The binder, an antibody Fv, covered a largely helical surface and an intervening loop on a DUF5133 domain-containing protein from Streptomyces. The surface presented aromatic, aliphatic and charged side chains close together. All structures and binding outcomes here are computer predictions based on a model of the interface, not measurements.

Target sequence: MLSPHWYVVHELLSLLRSRERRAARSPLDSGARQARDDAAYTLCVLMGERSVAAAVEAAERHLARCRRAAPPGVATAPHRTR

Starting binder sequence: VH: QVQLVQSGAEVKKPGASVKVSCKGSGYNFLGFLIHWVRQAPGQRLEWIGEIFPLFGIIKYNQKFKGRVTLTVDISASTAYMELSSLRSEDTAVYYCAREQPGSTGFIAIWGQGTLVTVSS VL: DVVMTQSPLSLPVTPGEPASISCRSSQSLVDSGGYTFLNWYLQKPGQSPQLLIYGVSNRFSGVPDRFSGSGSGTDFTLKISRVEAEDVGVYYCMQDLHSPLTFGQGTKVEIK

Numbering is sequential along each chain and follows no antibody scheme. Binder residues are labelled heavy-chain or light-chain, and unlabelled residues belong to the target.

In the starting design, which served as the first lead, heavy-chain L33, F52 and I57 gathered around target V45, and heavy-chain F55 lay against T42 and L46. Target Y41 was hydrogen-bonded to heavy-chain E99 and the heavy-chain L33 backbone, with heavy-chain P101 alongside. Target R50 formed salt bridges with heavy-chain E99 and light-chain D96, while S51 was hydrogen-bonded to light-chain D31.

The heavy-chain E99L variant showed a large loss in predicted affinity. The CDR-H3 glutamate had rested against Y41, hydrogen-bonded to it and paired with R50. With leucine, the binder could not be placed reliably on the target. Leucine offers neither a charge nor a side-chain hydrogen bond, which suggests that this position needed polar chemistry.

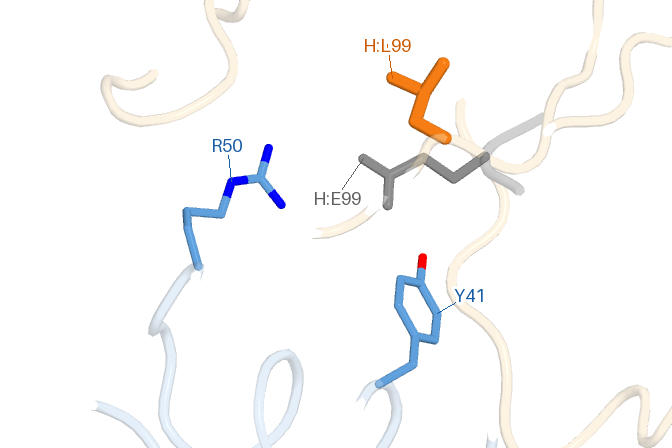
Heavy-chain E99L, with the old side chain in gray, the new one in orange and target Y41 and R50 in blue. These views use one predicted model apiece and draw its polar contacts as dashes; a bond that most other predictions lack is treated as absent in the text.

In the modelled complex, the heavy-chain S103V variant bound about as favorably as the current lead. Serine at this CDR-H3 position only grazed target V52, as did valine. The added hydrophobic surface apparently found little to bury itself against, and the edit was not kept.

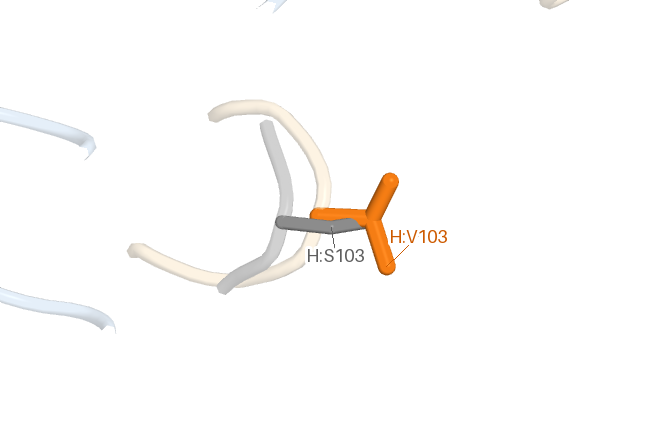
Heavy-chain S103V, with no target residue close enough to be drawn.

Following light-chain D96N, the binder was predicted to bind more weakly. The CDR-L3 aspartate had held R50 through a salt bridge and a backbone hydrogen bond, whereas the neutral asparagine hardly reached it. Heavy-chain E50 picked up a salt bridge to R50 and heavy-chain K59 engaged G48, but heavy-chain E99 lost its hydrogen bond to Y41. In this background the new contacts seemingly did not cover the losses.

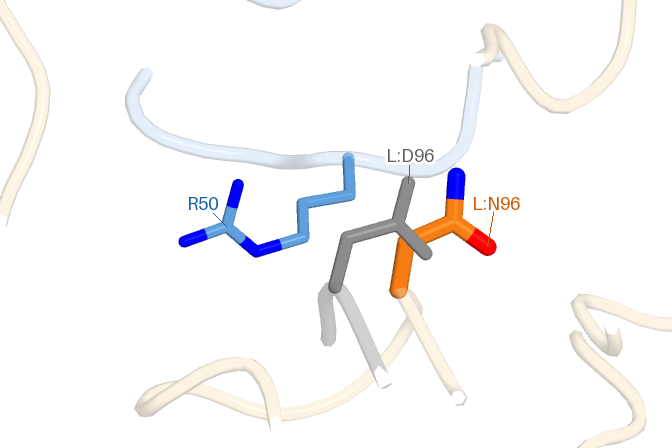
Light-chain D96N beside target R50.

Predicted binding after light-chain F37Y was on par with that of the current lead. Either ring at this CDR-L1 position lay against R50, and the added hydroxyl gained no hydrogen bond to the target. The salt bridge from light-chain D96 to R50 disappeared without evident cost, hinting that it was not essential by itself. The lead stayed unchanged.

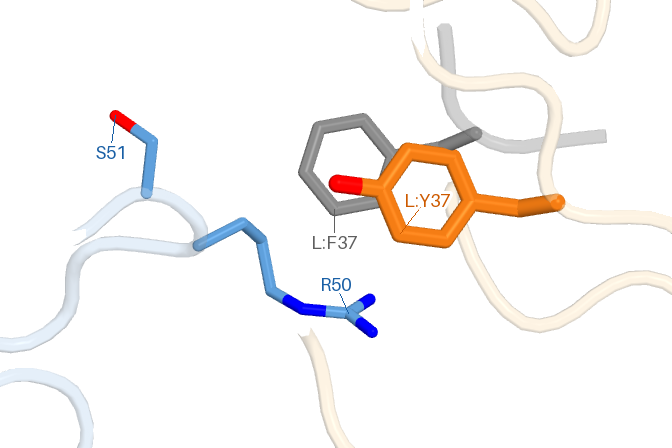
Light-chain F37Y with target R50 and S51.

The light-chain F37S variant also performed like the current lead in the predictions. Serine gave up most of the contact with R50, and heavy-chain I57 left V45. Meanwhile, heavy-chain T104 gained a hydrogen bond to the R50 backbone and light-chain D96 settled against that arginine. These adjustments may have offset the missing ring, but the edit was not carried forward.

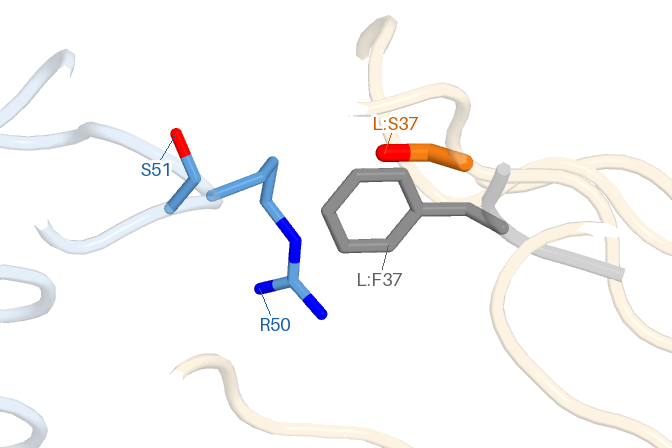
Light-chain F37S with target R50 and S51.

Modelling heavy-chain G105H suggested much better binding to the target. Glycine in CDR-H3 had offered only a backbone hydrogen bond to R50, whereas histidine laid its side chain against Y41, C44 and R50. The gain plausibly came from filling space beside Y41 that glycine left empty, which need not require an imidazole specifically. This variant became the current lead.

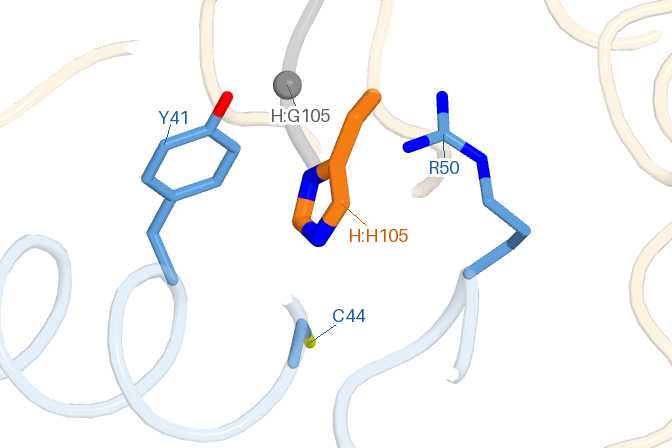
Heavy-chain G105H among target Y41, C44 and R50.

Heavy-chain L33F brought a loss in predicted affinity. Like leucine, phenylalanine at this CDR-H1 position contacted V45 and made a backbone hydrogen bond to Y41. Its neighbors rearranged, however: heavy-chain F52 traded T42 for Y41, heavy-chain F55 reached V45, and light-chain L97 drew away from R50. The larger ring may have disturbed a hydrophobic cluster that leucine already fitted.

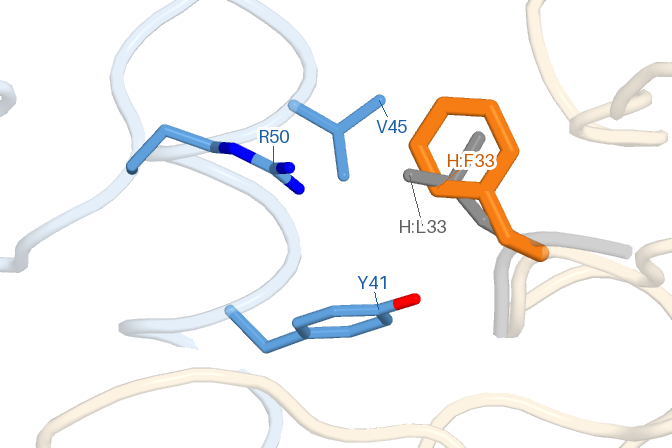
Heavy-chain L33F with target Y41, V45 and R50.

A variant combining heavy-chain G31K, F32H and S103P bound more favorably than the current lead in the modelled complex. Both CDR-H1 positions remained at the fringe of Y41, and the proline brushed D37 and V52 where serine had made no stable contact in this lead. Elsewhere, heavy-chain L33 gained packing with Y41, heavy-chain P101 reached D37, and heavy-chain K59 hydrogen-bonded to the G48 backbone. Packing was lost between heavy-chain F52 and T42, heavy-chain H105 and R50, and light-chain Y35 and S51. Proline may have stiffened CDR-H3, but no single edit could be credited. All three were carried forward.

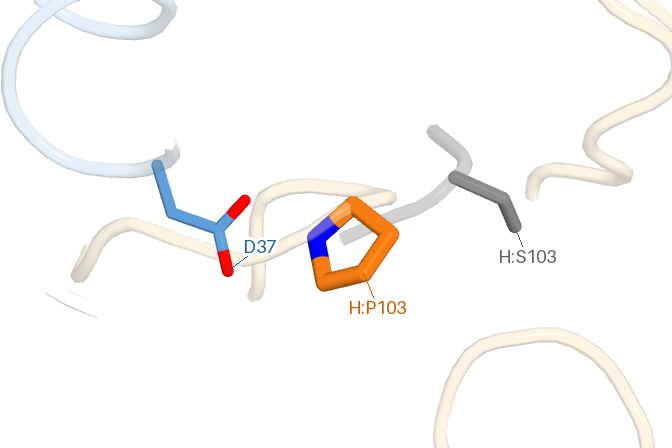
Heavy-chain S103P near target D37.

Following light-chain L97W, the binder was expected to bind far more weakly. Leucine in CDR-L3 had only skimmed R50 and S51, while tryptophan pressed against R50. Heavy-chain H105 also gained contact with R50, and heavy-chain P103 with D37. However, heavy-chain P101 came away from D37 and D38, and heavy-chain K59 lost its hydrogen bond to G48. Accommodating the bulky indole probably cost more across the interface than it returned locally.

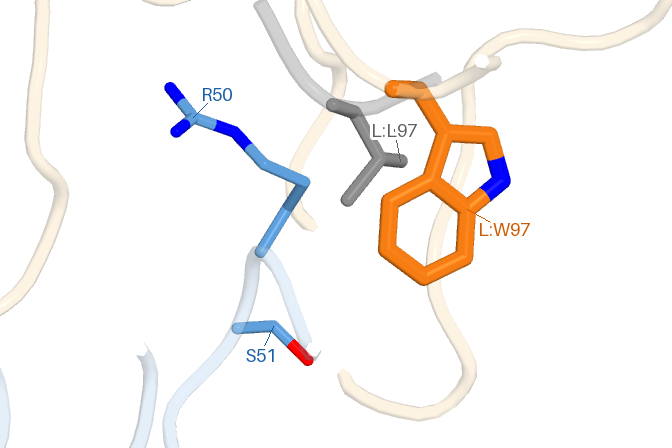
Light-chain L97W with target R50 and S51.

Computed binding after heavy-chain H35M and P103Y together with light-chain L97W was far worse than that of the current lead. Methionine lost the histidine's marginal contact with R50. Tyrosine reached much further than proline, hydrogen-bonding to E20 and lying against R36, D37, A40 and V52. Tryptophan again met R50, and the same heavy-chain K59 and P101 contacts disappeared. Because light-chain L97W had been damaging alone, it was the likeliest cause, and the tyrosine's broad contact did not rescue the combination.

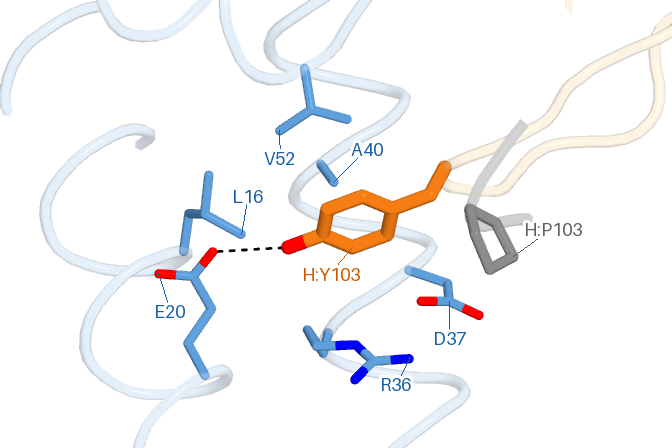
Heavy-chain P103Y with target L16, E20, R36, D37, A40 and V52.

The heavy-chain F52V variant underperformed the current lead in predicted binding. Valine still reached V45 from CDR-H2, but heavy-chain L33, F55 and I57 lost their packing with Y41, T42 and V45, respectively. New contacts formed from heavy-chain F55 to V45 and from heavy-chain E50 and light-chain L101 to R50. The phenyl ring appeared to support the surrounding cluster in a way that a small branched side chain could not.

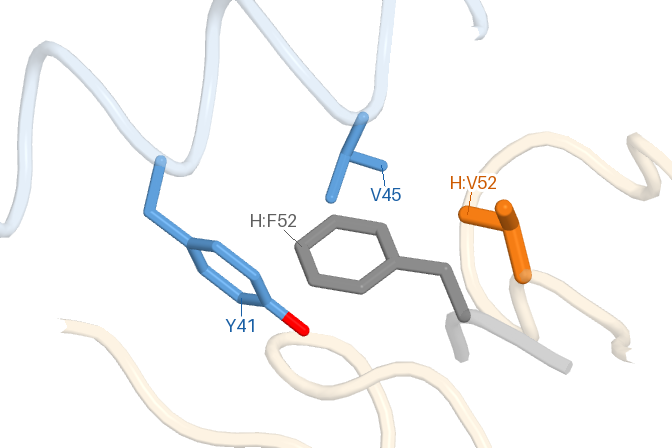
Heavy-chain F52V with target Y41 and V45.

Modelling heavy-chain L33Y and F52D with light-chain G33N suggested much poorer binding. The leucine and phenylalanine had both covered V45, while the glycine had only a glancing contact with A53. No dependable binding geometry emerged, so the new contacts could not be interpreted. Placing a charge and a larger polar ring against a hydrophobic patch was a plausible cause, although the edits were not separated.

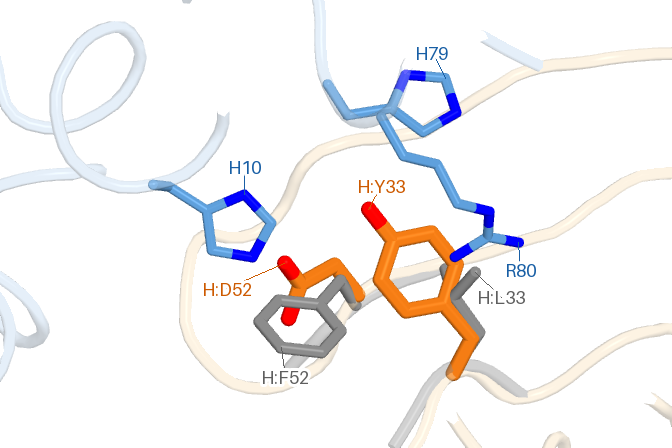
Heavy-chain L33Y and F52D, with the old binder laid onto the new pose and target H10, H79 and R80 drawn.

Light-chain D96N, now made in the lead bearing four heavy-chain edits, gave a gain in predicted affinity. As before, asparagine surrendered the salt bridge and backbone hydrogen bond to R50, and heavy-chain E50 paired with that arginine. Heavy-chain E99 lost its own salt bridge, and the positive charge of heavy-chain K59 came close to R50. This time, however, heavy-chain E99 kept its hydrogen bond to Y41, and light-chain S32 gained one to E57. Those differences may explain why the same edit had opposite effects in two backgrounds. The variant became the current lead.

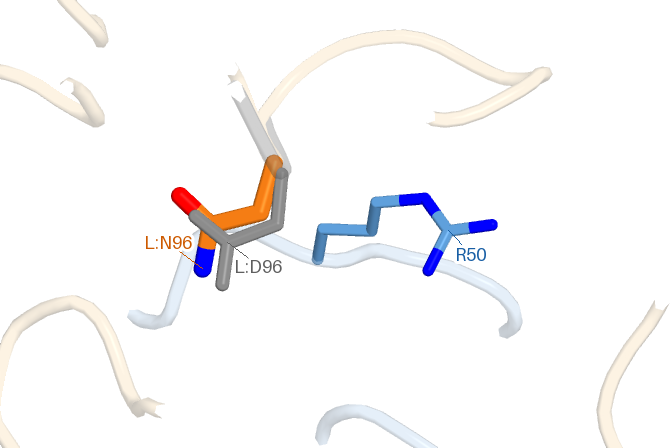
Light-chain D96N with target R50.

Predicted binding after heavy-chain E50Y and K59Y with light-chain F37Y was worse than that of the current lead. The CDR-H2 tyrosines removed the salt bridge to R50 and the hydrogen bond to G48, and the light-chain tyrosine retained packing only with S51. Light-chain S99 and L101 also lost hold of R50, although heavy-chain E99 and light-chain N96 engaged it instead. Relieving the repulsion between lysine and arginine apparently did not repay the lost polar contacts.

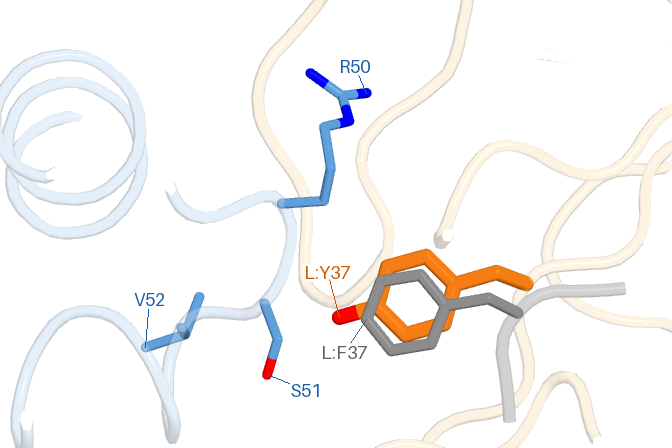
Light-chain F37Y with target R50, S51 and V52.

The variant with heavy-chain F52Y and P103M and light-chain D31L fell far short of the current lead in the predictions. Tyrosine kept V45 and added packing with Y41 and T42, plus a hydrogen bond to T42. Methionine grazed R50 instead of D37 and V52, and leucine lay against R50 and S51 but could not reproduce the aspartate's hydrogen bond to S51. The binder shifted, gaining contacts such as a salt bridge from heavy-chain K31 to D38 while separating heavy-chain F55 from L46 and heavy-chain K59 from G48. The shift and lost hydrogen bonds may have outweighed the gains, though no one edit could be blamed.

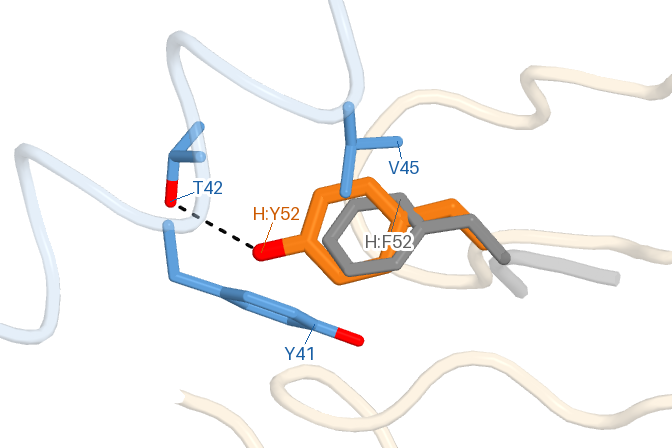
Heavy-chain F52Y with target Y41, T42 and V45.

Calculations on heavy-chain E99K and G102P with light-chain F37Y pointed to much poorer binding. The glutamate had been hydrogen-bonded to Y41, the glycine had lain at the edge of D37 and V52, and the phenylalanine had contacted R50 and S51. The new complex was too uncertain to assign contacts. As with heavy-chain E99L, losing the carboxylate was a likely cause, here compounded by a positive charge near R50. Proline may also have strained the loop.

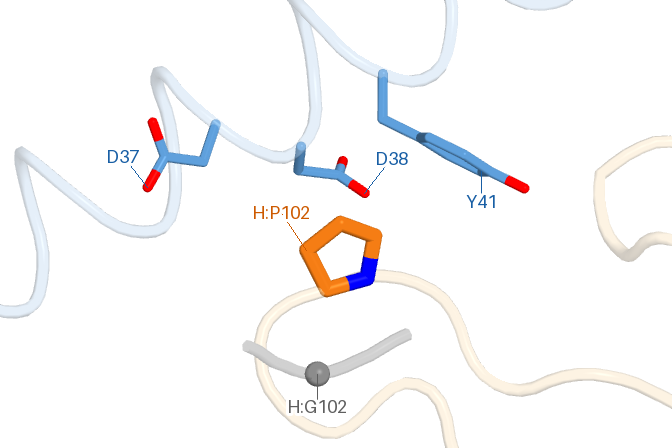
Heavy-chain G102P, with the old binder laid onto the new pose and target D37, D38 and Y41 drawn.

Heavy-chain F52L produced a loss in computed affinity. Leucine preserved the contact with V45, but heavy-chain L33 lost its packing with Y41 and heavy-chain F55 with T42, just as with valine. The repeated pattern suggested that hydrophobicity alone was insufficient, and that the size and flatness of phenylalanine helped position its neighbors.

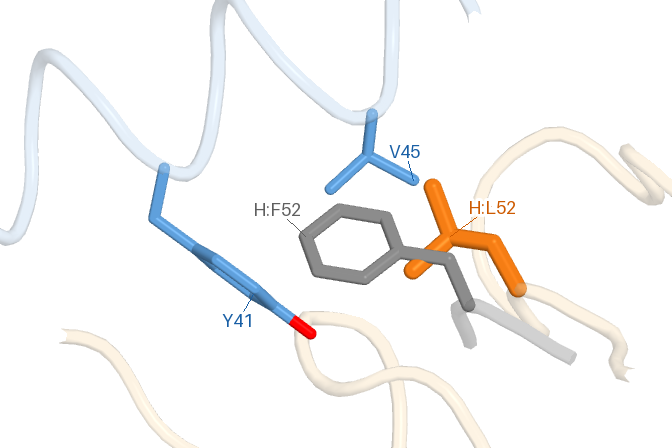
Heavy-chain F52L with target Y41 and V45.

In the modelled complex, the heavy-chain H105T variant bound about as favorably as the current lead. Threonine stayed against Y41 but lacked the histidine's hydrogen bond to the R50 backbone, and light-chain S32 lost its bond to E57. Neither bond therefore seemed decisive, and the earlier advantage over glycine more likely came from having a side chain against Y41. Histidine was retained.

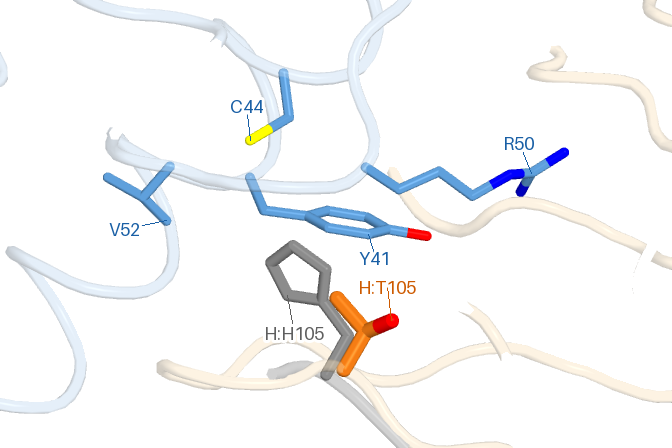
Heavy-chain H105T with target Y41, C44, R50 and V52.

The best design overall carried heavy-chain G31K, F32H, S103P and G105H together with light-chain D96N. It was predicted to bind far better than the starting design, and its interface was modelled with confidence.

Final binder sequence: VH: QVQLVQSGAEVKKPGASVKVSCKGSGYNFLKHLIHWVRQAPGQRLEWIGEIFPLFGIIKYNQKFKGRVTLTVDISASTAYMELSSLRSEDTAVYYCAREQPGPTHFIAIWGQGTLVTVSS VL: DVVMTQSPLSLPVTPGEPASISCRSSQSLVDSGGYTFLNWYLQKPGQSPQLLIYGVSNRFSGVPDRFSGSGSGTDFTLKISRVEAEDVGVYYCMQNLHSPLTFGQGTKVEIK

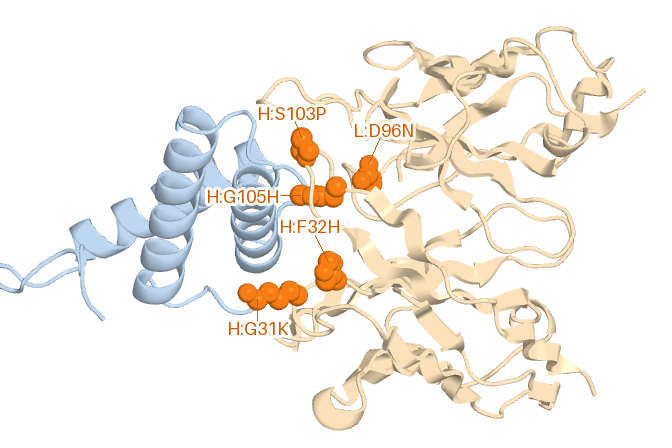
The whole final complex, with the target in pale blue, the binder in pale orange and the side chains that differ from the start as orange spheres.

Taken together, the predictions favor a binder that surrounds target Y41 and covers the neighboring patch of T42, V45 and L46. Around Y41, they favor a hydrogen-bonding glutamate at heavy-chain 99 and a side chain such as histidine or threonine at heavy-chain 105, with heavy-chain P101 lying along D37, D38 and Y41. On the patch, they favor leucine at heavy-chain 33 and phenylalanine at heavy-chain 52, flanked by heavy-chain F55 and I57.

The target loop bearing G48, R50 and S51 appears to suit polar partners: heavy-chain K59 for the G48 backbone, light-chain D31 for S51, and a carboxylate for R50. Heavy-chain E50 supplied that carboxylate in the final design, but asparagine at light-chain 96 was favored only once the heavy-chain edits were present. Light-chain 37 tolerated both tyrosine and serine as single edits.

The predictions argue against removing the carboxylate at heavy-chain 99, putting an aromatic ring at heavy-chain 33, shrinking heavy-chain 52 or placing tryptophan at light-chain 97. They also disfavor bulky additions that gain local contacts while displacing the established ones.